Side-chain replacements in an antibody Fv against an Arm DNA-binding domain

The site on this Arm DNA-binding domain-containing protein from Alteromonadales is crowded with arginine and lysine. A binder must accommodate their positive charges and long, flexible side chains, along with the small polar and hydrophobic residues on neighbouring strands and loops. All structures and binding effects described here are computed, and none has been measured.

Target sequence: MSLSDNKLRNIKAPYTGKRELADRDGLTARITANAIITFNYRFRWQGKQQRIKIGRYPDIKLADARIKTGEYRQALLDGFDPLLN

Starting Fv: VH: DVQLQESGPSLVKPSQTLSLTCSVTGDSRTFEYWSWIRKFPGNRLEYMGYVYDEEPFYYNPSLKSRISITRDTSKNQYYLDLNSVTTEDTATYYCANYDIDYWGQGTLVTVSA VL: DIVLTQSPATLSVTPGNSVSLSCRASQSVGKDLHWYQQKSHESPRLLIKYAKLRTSGIPSRFSGSGSGTDFTLSINSVETEDFGMYFCQQDFNDPVTFGGGTKLEIK

Predicted starting complex, target first:
Amino acid sequence: MSLSDNKLRNIKAPYTGKRELADRDGLTARITANAIITFNYRFRWQGKQQRIKIGRYPDIKLADARIKTGEYRQALLDGFDPLLN
Amino acid sequence: DVQLQESGPSLVKPSQTLSLTCSVTGDSRTFEYWSWIRKFPGNRLEYMGYVYDEEPFYYNPSLKSRISITRDTSKNQYYLDLNSVTTEDTATYYCANYDIDYWGQGTLVTVSA
Amino acid sequence: DIVLTQSPATLSVTPGNSVSLSCRASQSVGKDLHWYQQKSHESPRLLIKYAKLRTSGIPSRFSGSGSGTDFTLSINSVETEDFGMYFCQQDFNDPVTFGGGTKLEIK
């Protein structure tokens, strides 16, 4: 299930929902009890799950997070470790 | 890889504040949340809370206002303060990352008169 | 809080035999259920992430199954180094919670 700006905008403290919501292509949003929303890119590298912080909503908006995810995903497809960027 | 190491006193008297430090070394660029977890005698594990970037933090409601978790990013350290301890706070204390796949070695803290 | 109930509390097994450890959640956690091993005088070690994914370095005799509320950790042909405590853990909702553990011991 994809994220939306409306869904993110309506998340308020105290937050009691899922700690992590998935978007697409490995983009996720981690949500704290204080309603802090942080975008991350999740991927596998050499058999290990990895995670790169993209940024905090709303400083980084969903559209921008998706663009950054695409960049990391392309680096991974090109054979580069996105963590060493 | 990341390495975590707890430090602090091993013995604390009732009613005092238990204060612990977690030192983080290695590549911590992927870890923005830091956690404290404790293991009681009898093998019960309790998630205590986390801190994010020195600002907002989450505390397990079971610890109410007794707990404070803070971080000093300039030192790559984060801290646990637990106020007004009793013998029921005797436990092995661990620091861990948010996903709880990296753990410190643990430090036994005994609360006794 | 989401309560994780592990059973049995103690499981006695002769090395070479296979065992299954149960973890039941008080409400659905999807696949956000993880398994740890803790031996005496050691920190917990992550075995299985997201119900089924073995982490790096974990022998293939360990496997996880389940989703929602009912989860199983299976150990095929238990070895002597496998004895110790096993915990399930959920991070679906805050607070993160752990099961009460299953002690795996030599029969």

Numbering is sequential along each chain. Binder residues carry the label VH or VL, and unlabelled residues belong to the target.

The first design is VH F57L/VL D91Y. The backbone of VH Phe57, in CDR-H2, hydrogen-bonds to Asn34, while VL Asp91, in CDR-L3, lies against Arg19 and makes a backbone hydrogen bond to it. Predicted binding is essentially unaffected, and the starting design stays. VH Leu57 keeps its bond and adds contact with Thr32 and Ile36, whereas VL Tyr91 touches Arg19 without the bond, so gain and loss may cancel.

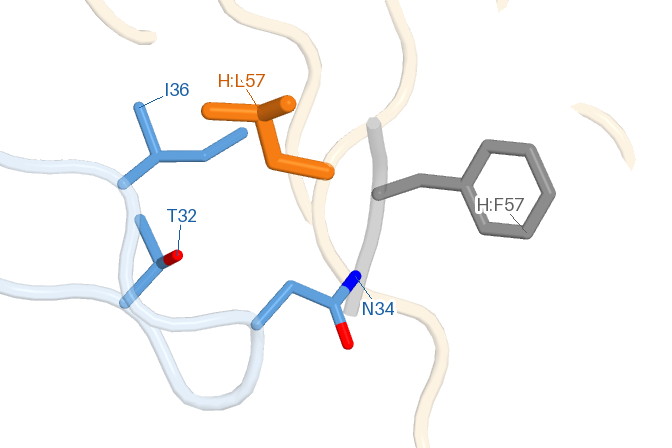
VH F57L with Thr32, Asn34 and Ile36, showing the old side chain in gray, the new one in orange and target residues in blue. Throughout, dashed lines are the polar contacts of just the one model drawn; a bond that most other predictions lack is treated as absent in the text.

VH Y98R/D99E alters CDR-H3, where VH Tyr98 rests against Arg19 and Arg30, hydrogen-bonding to the former, and VH Asp99 forms salt bridges with Arg30 and Arg51. The modelled interaction suffers, and the pair is dropped. Neither new side chain can be placed reliably, although exchanging an aromatic ring for a positive charge among arginines is a plausible cost.

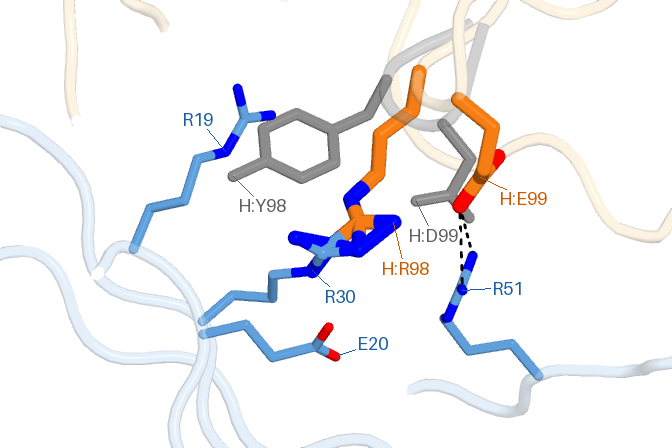
VH Y98R/D99E with Arg19, Glu20, Arg30 and Arg51.

VH F57G removes the side chain from a residue that meets Asn34 only through its backbone. This variant is predicted to be the stronger binder and becomes the best design so far. VH Gly57 has no persistent target contact in this model, so contacts do not explain the gain. Glycine may let the loop settle more favorably.

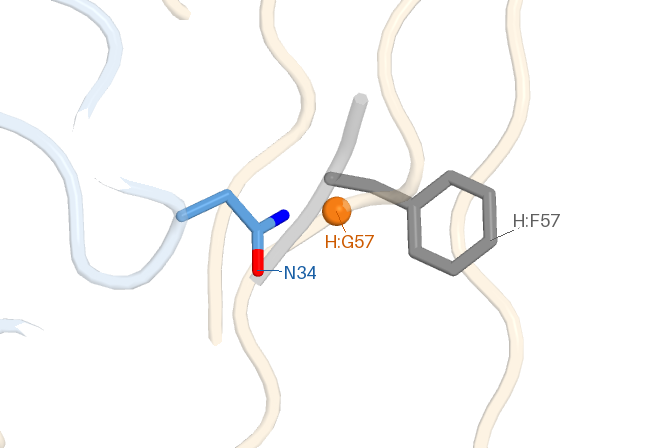
VH F57G with Asn34.

VH Y33D replaces a CDR-H1 tyrosine that now touches Thr32 and hydrogen-bonds to Thr38. Computed binding strength is higher than for the best design so far, and the replacement is kept. VH Asp33 only grazes Arg30, but new bonds join VH Arg29 to Gln50, VH Asp53 to Arg56, and the VH Gly57 backbone to that of Ala33. A small acid probably suits the positive surface and may let neighbouring residues approach it.

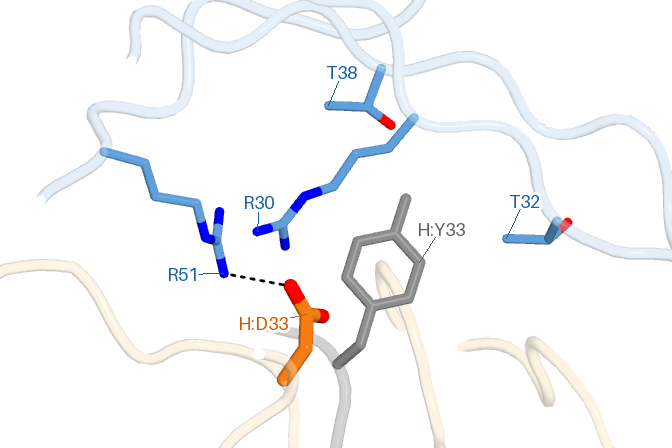
VH Y33D with Arg30, Thr32, Thr38 and Arg51.

VH E32D shortens the adjacent acid, which has only marginal contact with Arg51. Its predicted binding is equivalent, and it is not adopted. VH Asp32 forms salt bridges with Arg30 and Arg51, but VH Asp99 loses its bridge to Arg51, suggesting that charge pairing is merely redistributed.

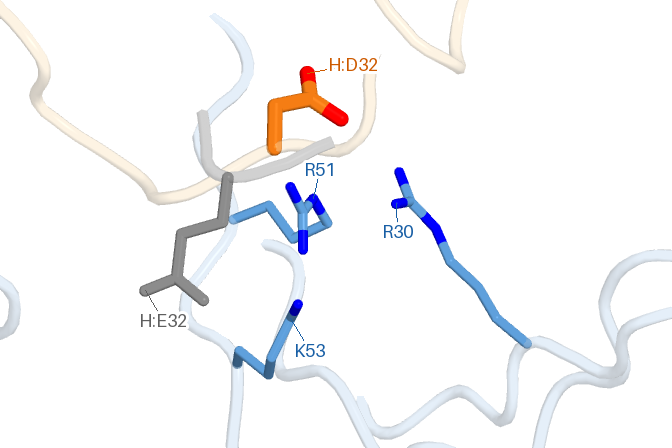
VH E32D with Arg30, Arg51 and Lys53.

VH E32L/VL F92L changes the same glutamate together with a CDR-L3 phenylalanine that lies against Lys18 and shares a backbone hydrogen bond with Arg19. The complex is expected to form less readily, and the design is set aside. VL Leu92 preserves both contacts and VH Leu32 meets Lys53, while packing is lost between VL Ser56 and Lys48 and between VL Asp91 and Arg19. Removing an acid near basic residues may be the cost, but the replacements are not tested separately.

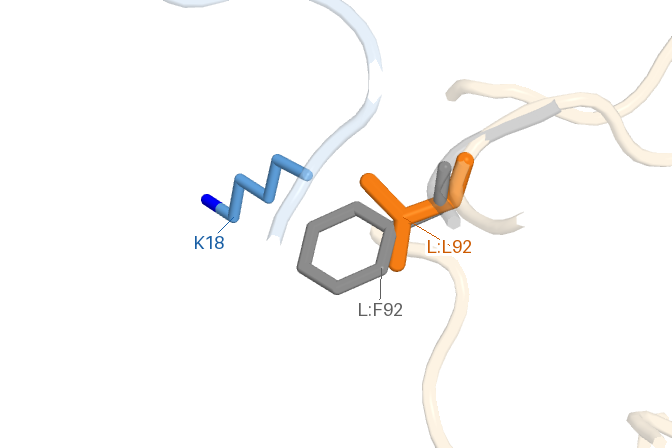
VL F92L with Lys18.

VH Y52W enlarges a CDR-H2 ring that sits against Arg30 and Thr32. Modelled binding is diminished, so tyrosine stays. VH Trp52 contacts Arg30 and Thr38, but the loop loses its bonds to Arg56 and Ala33, and VL Tyr50 leaves Gln49. The bulkier indole may displace its neighbours.

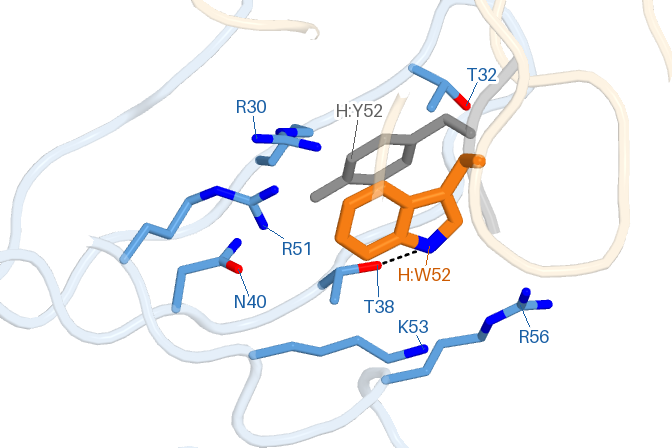
VH Y52W with surrounding target residues, including Arg30, Thr32, Thr38 and Arg56.

VH D99E, now made alone, lengthens the CDR-H3 acid currently paired with Arg42 and Arg51. The predicted interaction is about the same, and aspartate is retained. VH Glu99 keeps both salt bridges, so either acid seems to serve. This points to VH Y98R as the likelier liability in the earlier pair.

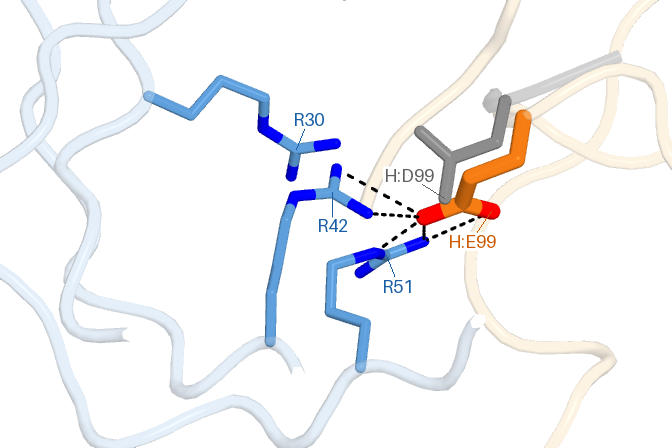
VH D99E with Arg30, Arg42 and Arg51.

VH Y98E/VL D94Y replaces the tyrosine lying against Arg19 and Arg30 and a CDR-L3 aspartate salt-bridged to Arg19. The variant is predicted to be a far weaker binder and is discarded. The binder shifts on the target, with VH Glu98 pairing with Arg30, Arg42 and Arg51 but also approaching the like-charged Glu20. VL Tyr94 touches Thr16 and Arg19 without a salt bridge, and VH Arg29 loses Gln50, Asp81 and Leu83. New charge pairs apparently cannot make up for the original arrangement, though either replacement could be responsible.

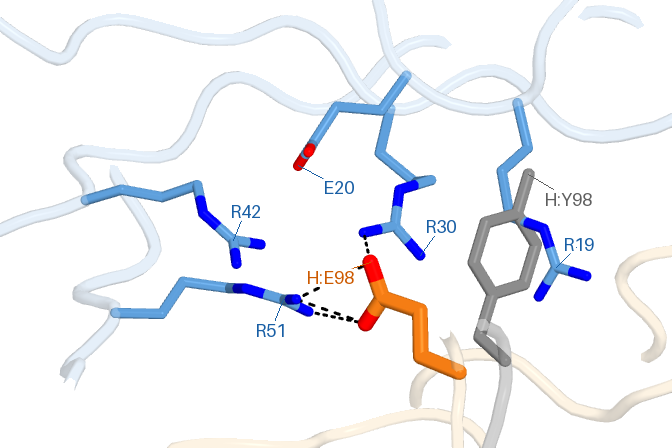
VH Y98E with Arg19, Glu20, Arg30, Arg42 and Arg51, the old binder superimposed on the new pose.

VH D101L replaces a CDR-H3 aspartate that has no lasting contact with the target. Computed binding strength is lower, and the aspartate stays. VH Leu101 makes no stable contact either, and VL Ser56 loses its packing against Lys48. The effect is presumably indirect, through loop shape or overall charge.

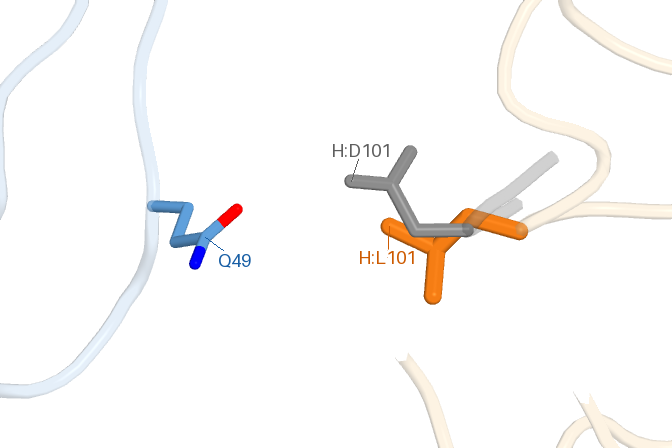
VH D101L with Gln49.

VH Y50F removes the hydroxyl from a CDR-H2 tyrosine that only brushes Arg19 and Thr32. Binding is predicted to be worse, and the replacement is dropped. VH Phe50 still brushes Arg19, but the hydrogen bonds from VH Gly57 to Ala33 and from VH Arg29 to Gln50 disappear. The hydroxyl may help position the loops.

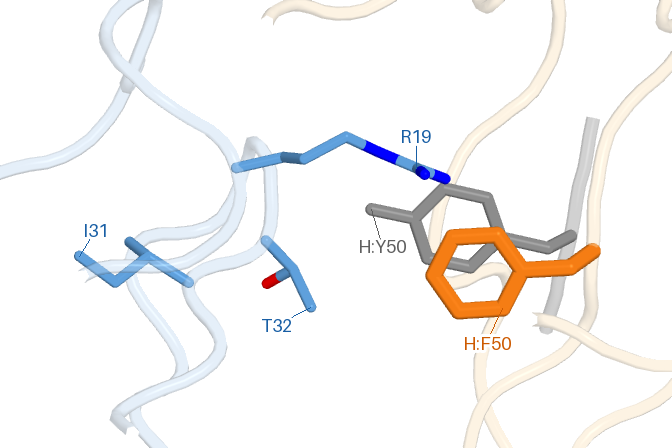
VH Y50F with Arg19, Ile31 and Thr32.

VH G57Q/Y102E changes the glycine bonded to the Ala33 backbone and a CDR-H3 tyrosine with no regular target partner. The complex is expected to form less readily, and neither replacement is kept. VH Gln57 loses the bond and only skims Asn34, while VH Glu102 finds no partner. This fits a preference for glycine at VH position 57, without excluding a cost from the other replacement.

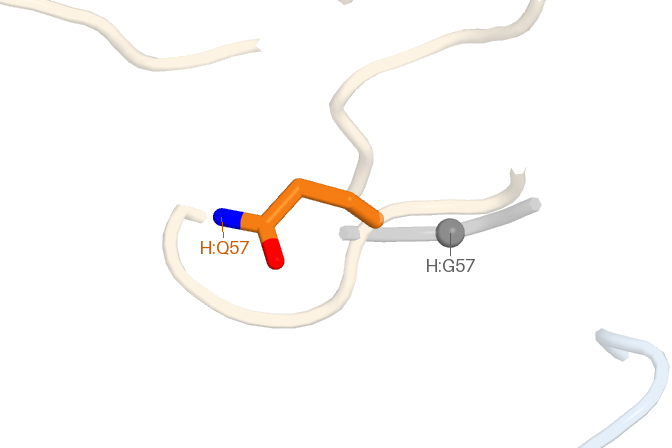
VH G57Q, the old binder superimposed on the new pose, with no target residue near enough to be drawn.

VL F92L/N93Y alters adjacent CDR-L3 residues. VL Phe92 contacts Lys18 and the Arg19 backbone, whereas VL Asn93 scarcely reaches Gly17 and Arg19. Predicted binding is enhanced, and this becomes the best design so far. VL Leu92 keeps the existing contacts and VL Tyr93 lies against Gly17 and Lys18, although VL Asp91 loses its packing with Arg19. Fuller coverage of this target loop may explain the gain, which can be credited only to the pair.

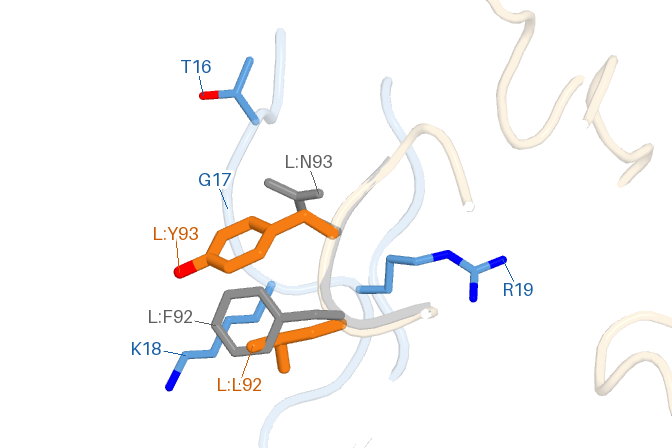
VL F92L/N93Y with Thr16, Gly17, Lys18 and Arg19.

VH Y98S removes the CDR-H3 ring now nestled among Arg19, Arg30 and Arg51. The modelled interaction suffers greatly, and tyrosine is retained. VH Ser98 keeps only a glancing contact with Arg51. This single replacement suggests that the ring itself matters, probably by offering the arginines a broad face for packing and cation–π interactions.

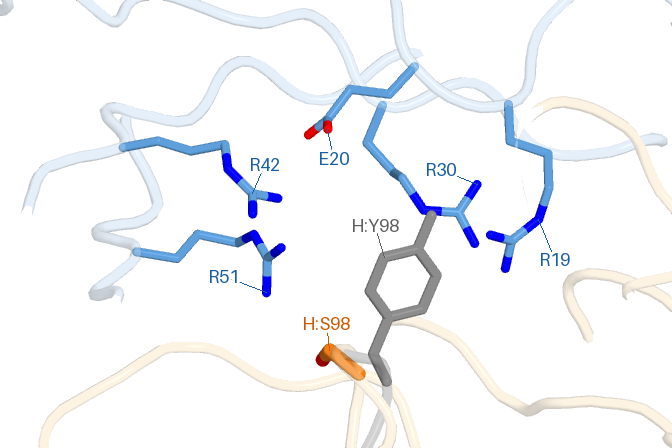
VH Y98S with Arg19, Glu20, Arg30, Arg42 and Arg51.

VH I100L reshapes a CDR-H3 side chain with no sustained target contact. The variant is predicted to be neither stronger nor weaker and is not adopted. VH Leu100 also lacks a target partner, which probably explains why this conservative exchange is tolerated.

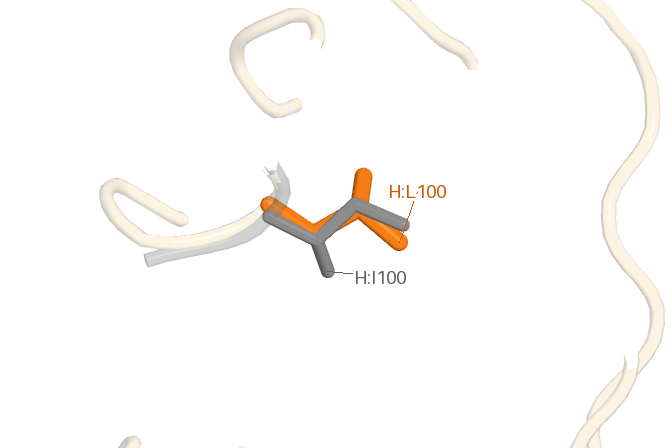
VH I100L, with no target residue near enough to be drawn.

VL L92V shortens the leucine that touches Lys18 and bonds to the Arg19 backbone. Computed binding is equivalent, and leucine stays. VL Val92 preserves both contacts, although VL Asp91 loses a salt bridge to Arg19. A main-chain bond plausibly depends little on side-chain size.

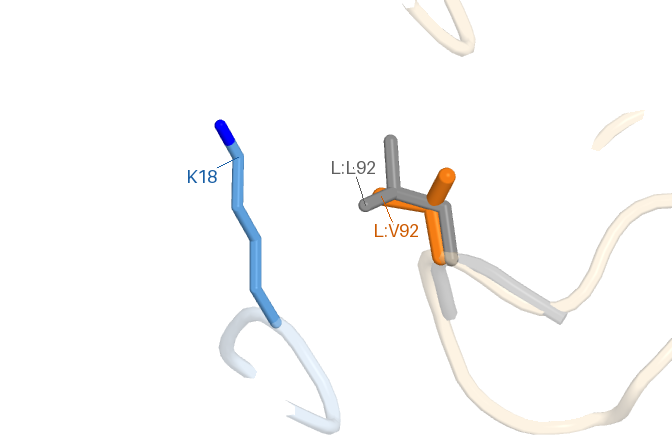
VL L92V with Lys18.

The best design overall carries VH Y33D/F57G and VL F92L/N93Y. It is predicted to bind far better than the starting Fv, with moderate confidence in the modelled interface.

Final Fv: VH: DVQLQESGPSLVKPSQTLSLTCSVTGDSRTFEDWSWIRKFPGNRLEYMGYVYDEEPGYYNPSLKSRISITRDTSKNQYYLDLNSVTTEDTATYYCANYDIDYWGQGTLVTVSA VL: DIVLTQSPATLSVTPGNSVSLSCRASQSVGKDLHWYQQKSHESPRLLIKYAKLRTSGIPSRFSGSGSGTDFTLSINSVETEDFGMYFCQQDLYDPVTFGGGTKLEIK

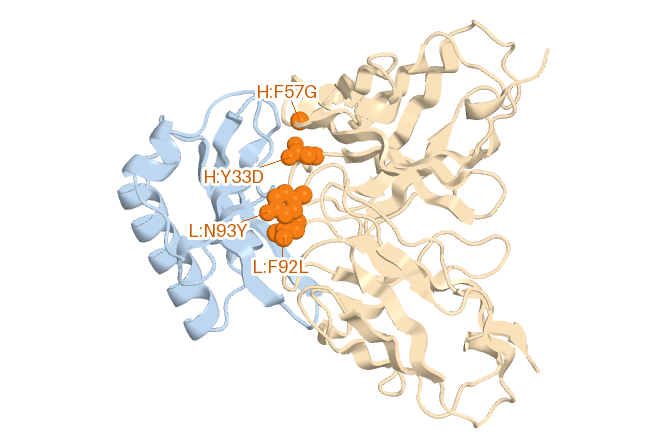
The final complex, with the target in pale blue, the binder in pale orange and side chains that differ from the start as orange spheres.

The predictions favor a binder that meets this basic surface with both aromatic rings and well-placed acids. VH Tyr98 sits among Arg19, Arg30 and Arg51, and VH Tyr52 covers Arg30, Thr32, Ile36 and Thr38. Around them, VH Asp33 pairs with Arg30, either acid at VH position 99 pairs with Arg42 and Arg51, and VL Asp91 and VL Asp94 hold Arg19. VL Tyr50 and VL Ser56 extend the interface to Arg42 and Gly47 through Gln49. Glycine is favored at VH position 57 beside Ala33, as is a hydrophobic residue at VL position 92 together with VL Tyr93 over Gly17 and Lys18.

The predictions disfavor losing the ring of VH Tyr98 most of all, and also enlarging VH Tyr52 to tryptophan or removing the hydroxyl of VH Tyr50. Exchanging acids for hydrophobic residues brings no predicted gain in any design that includes it, yet extra salt bridges do not ensure one when existing contacts are lost.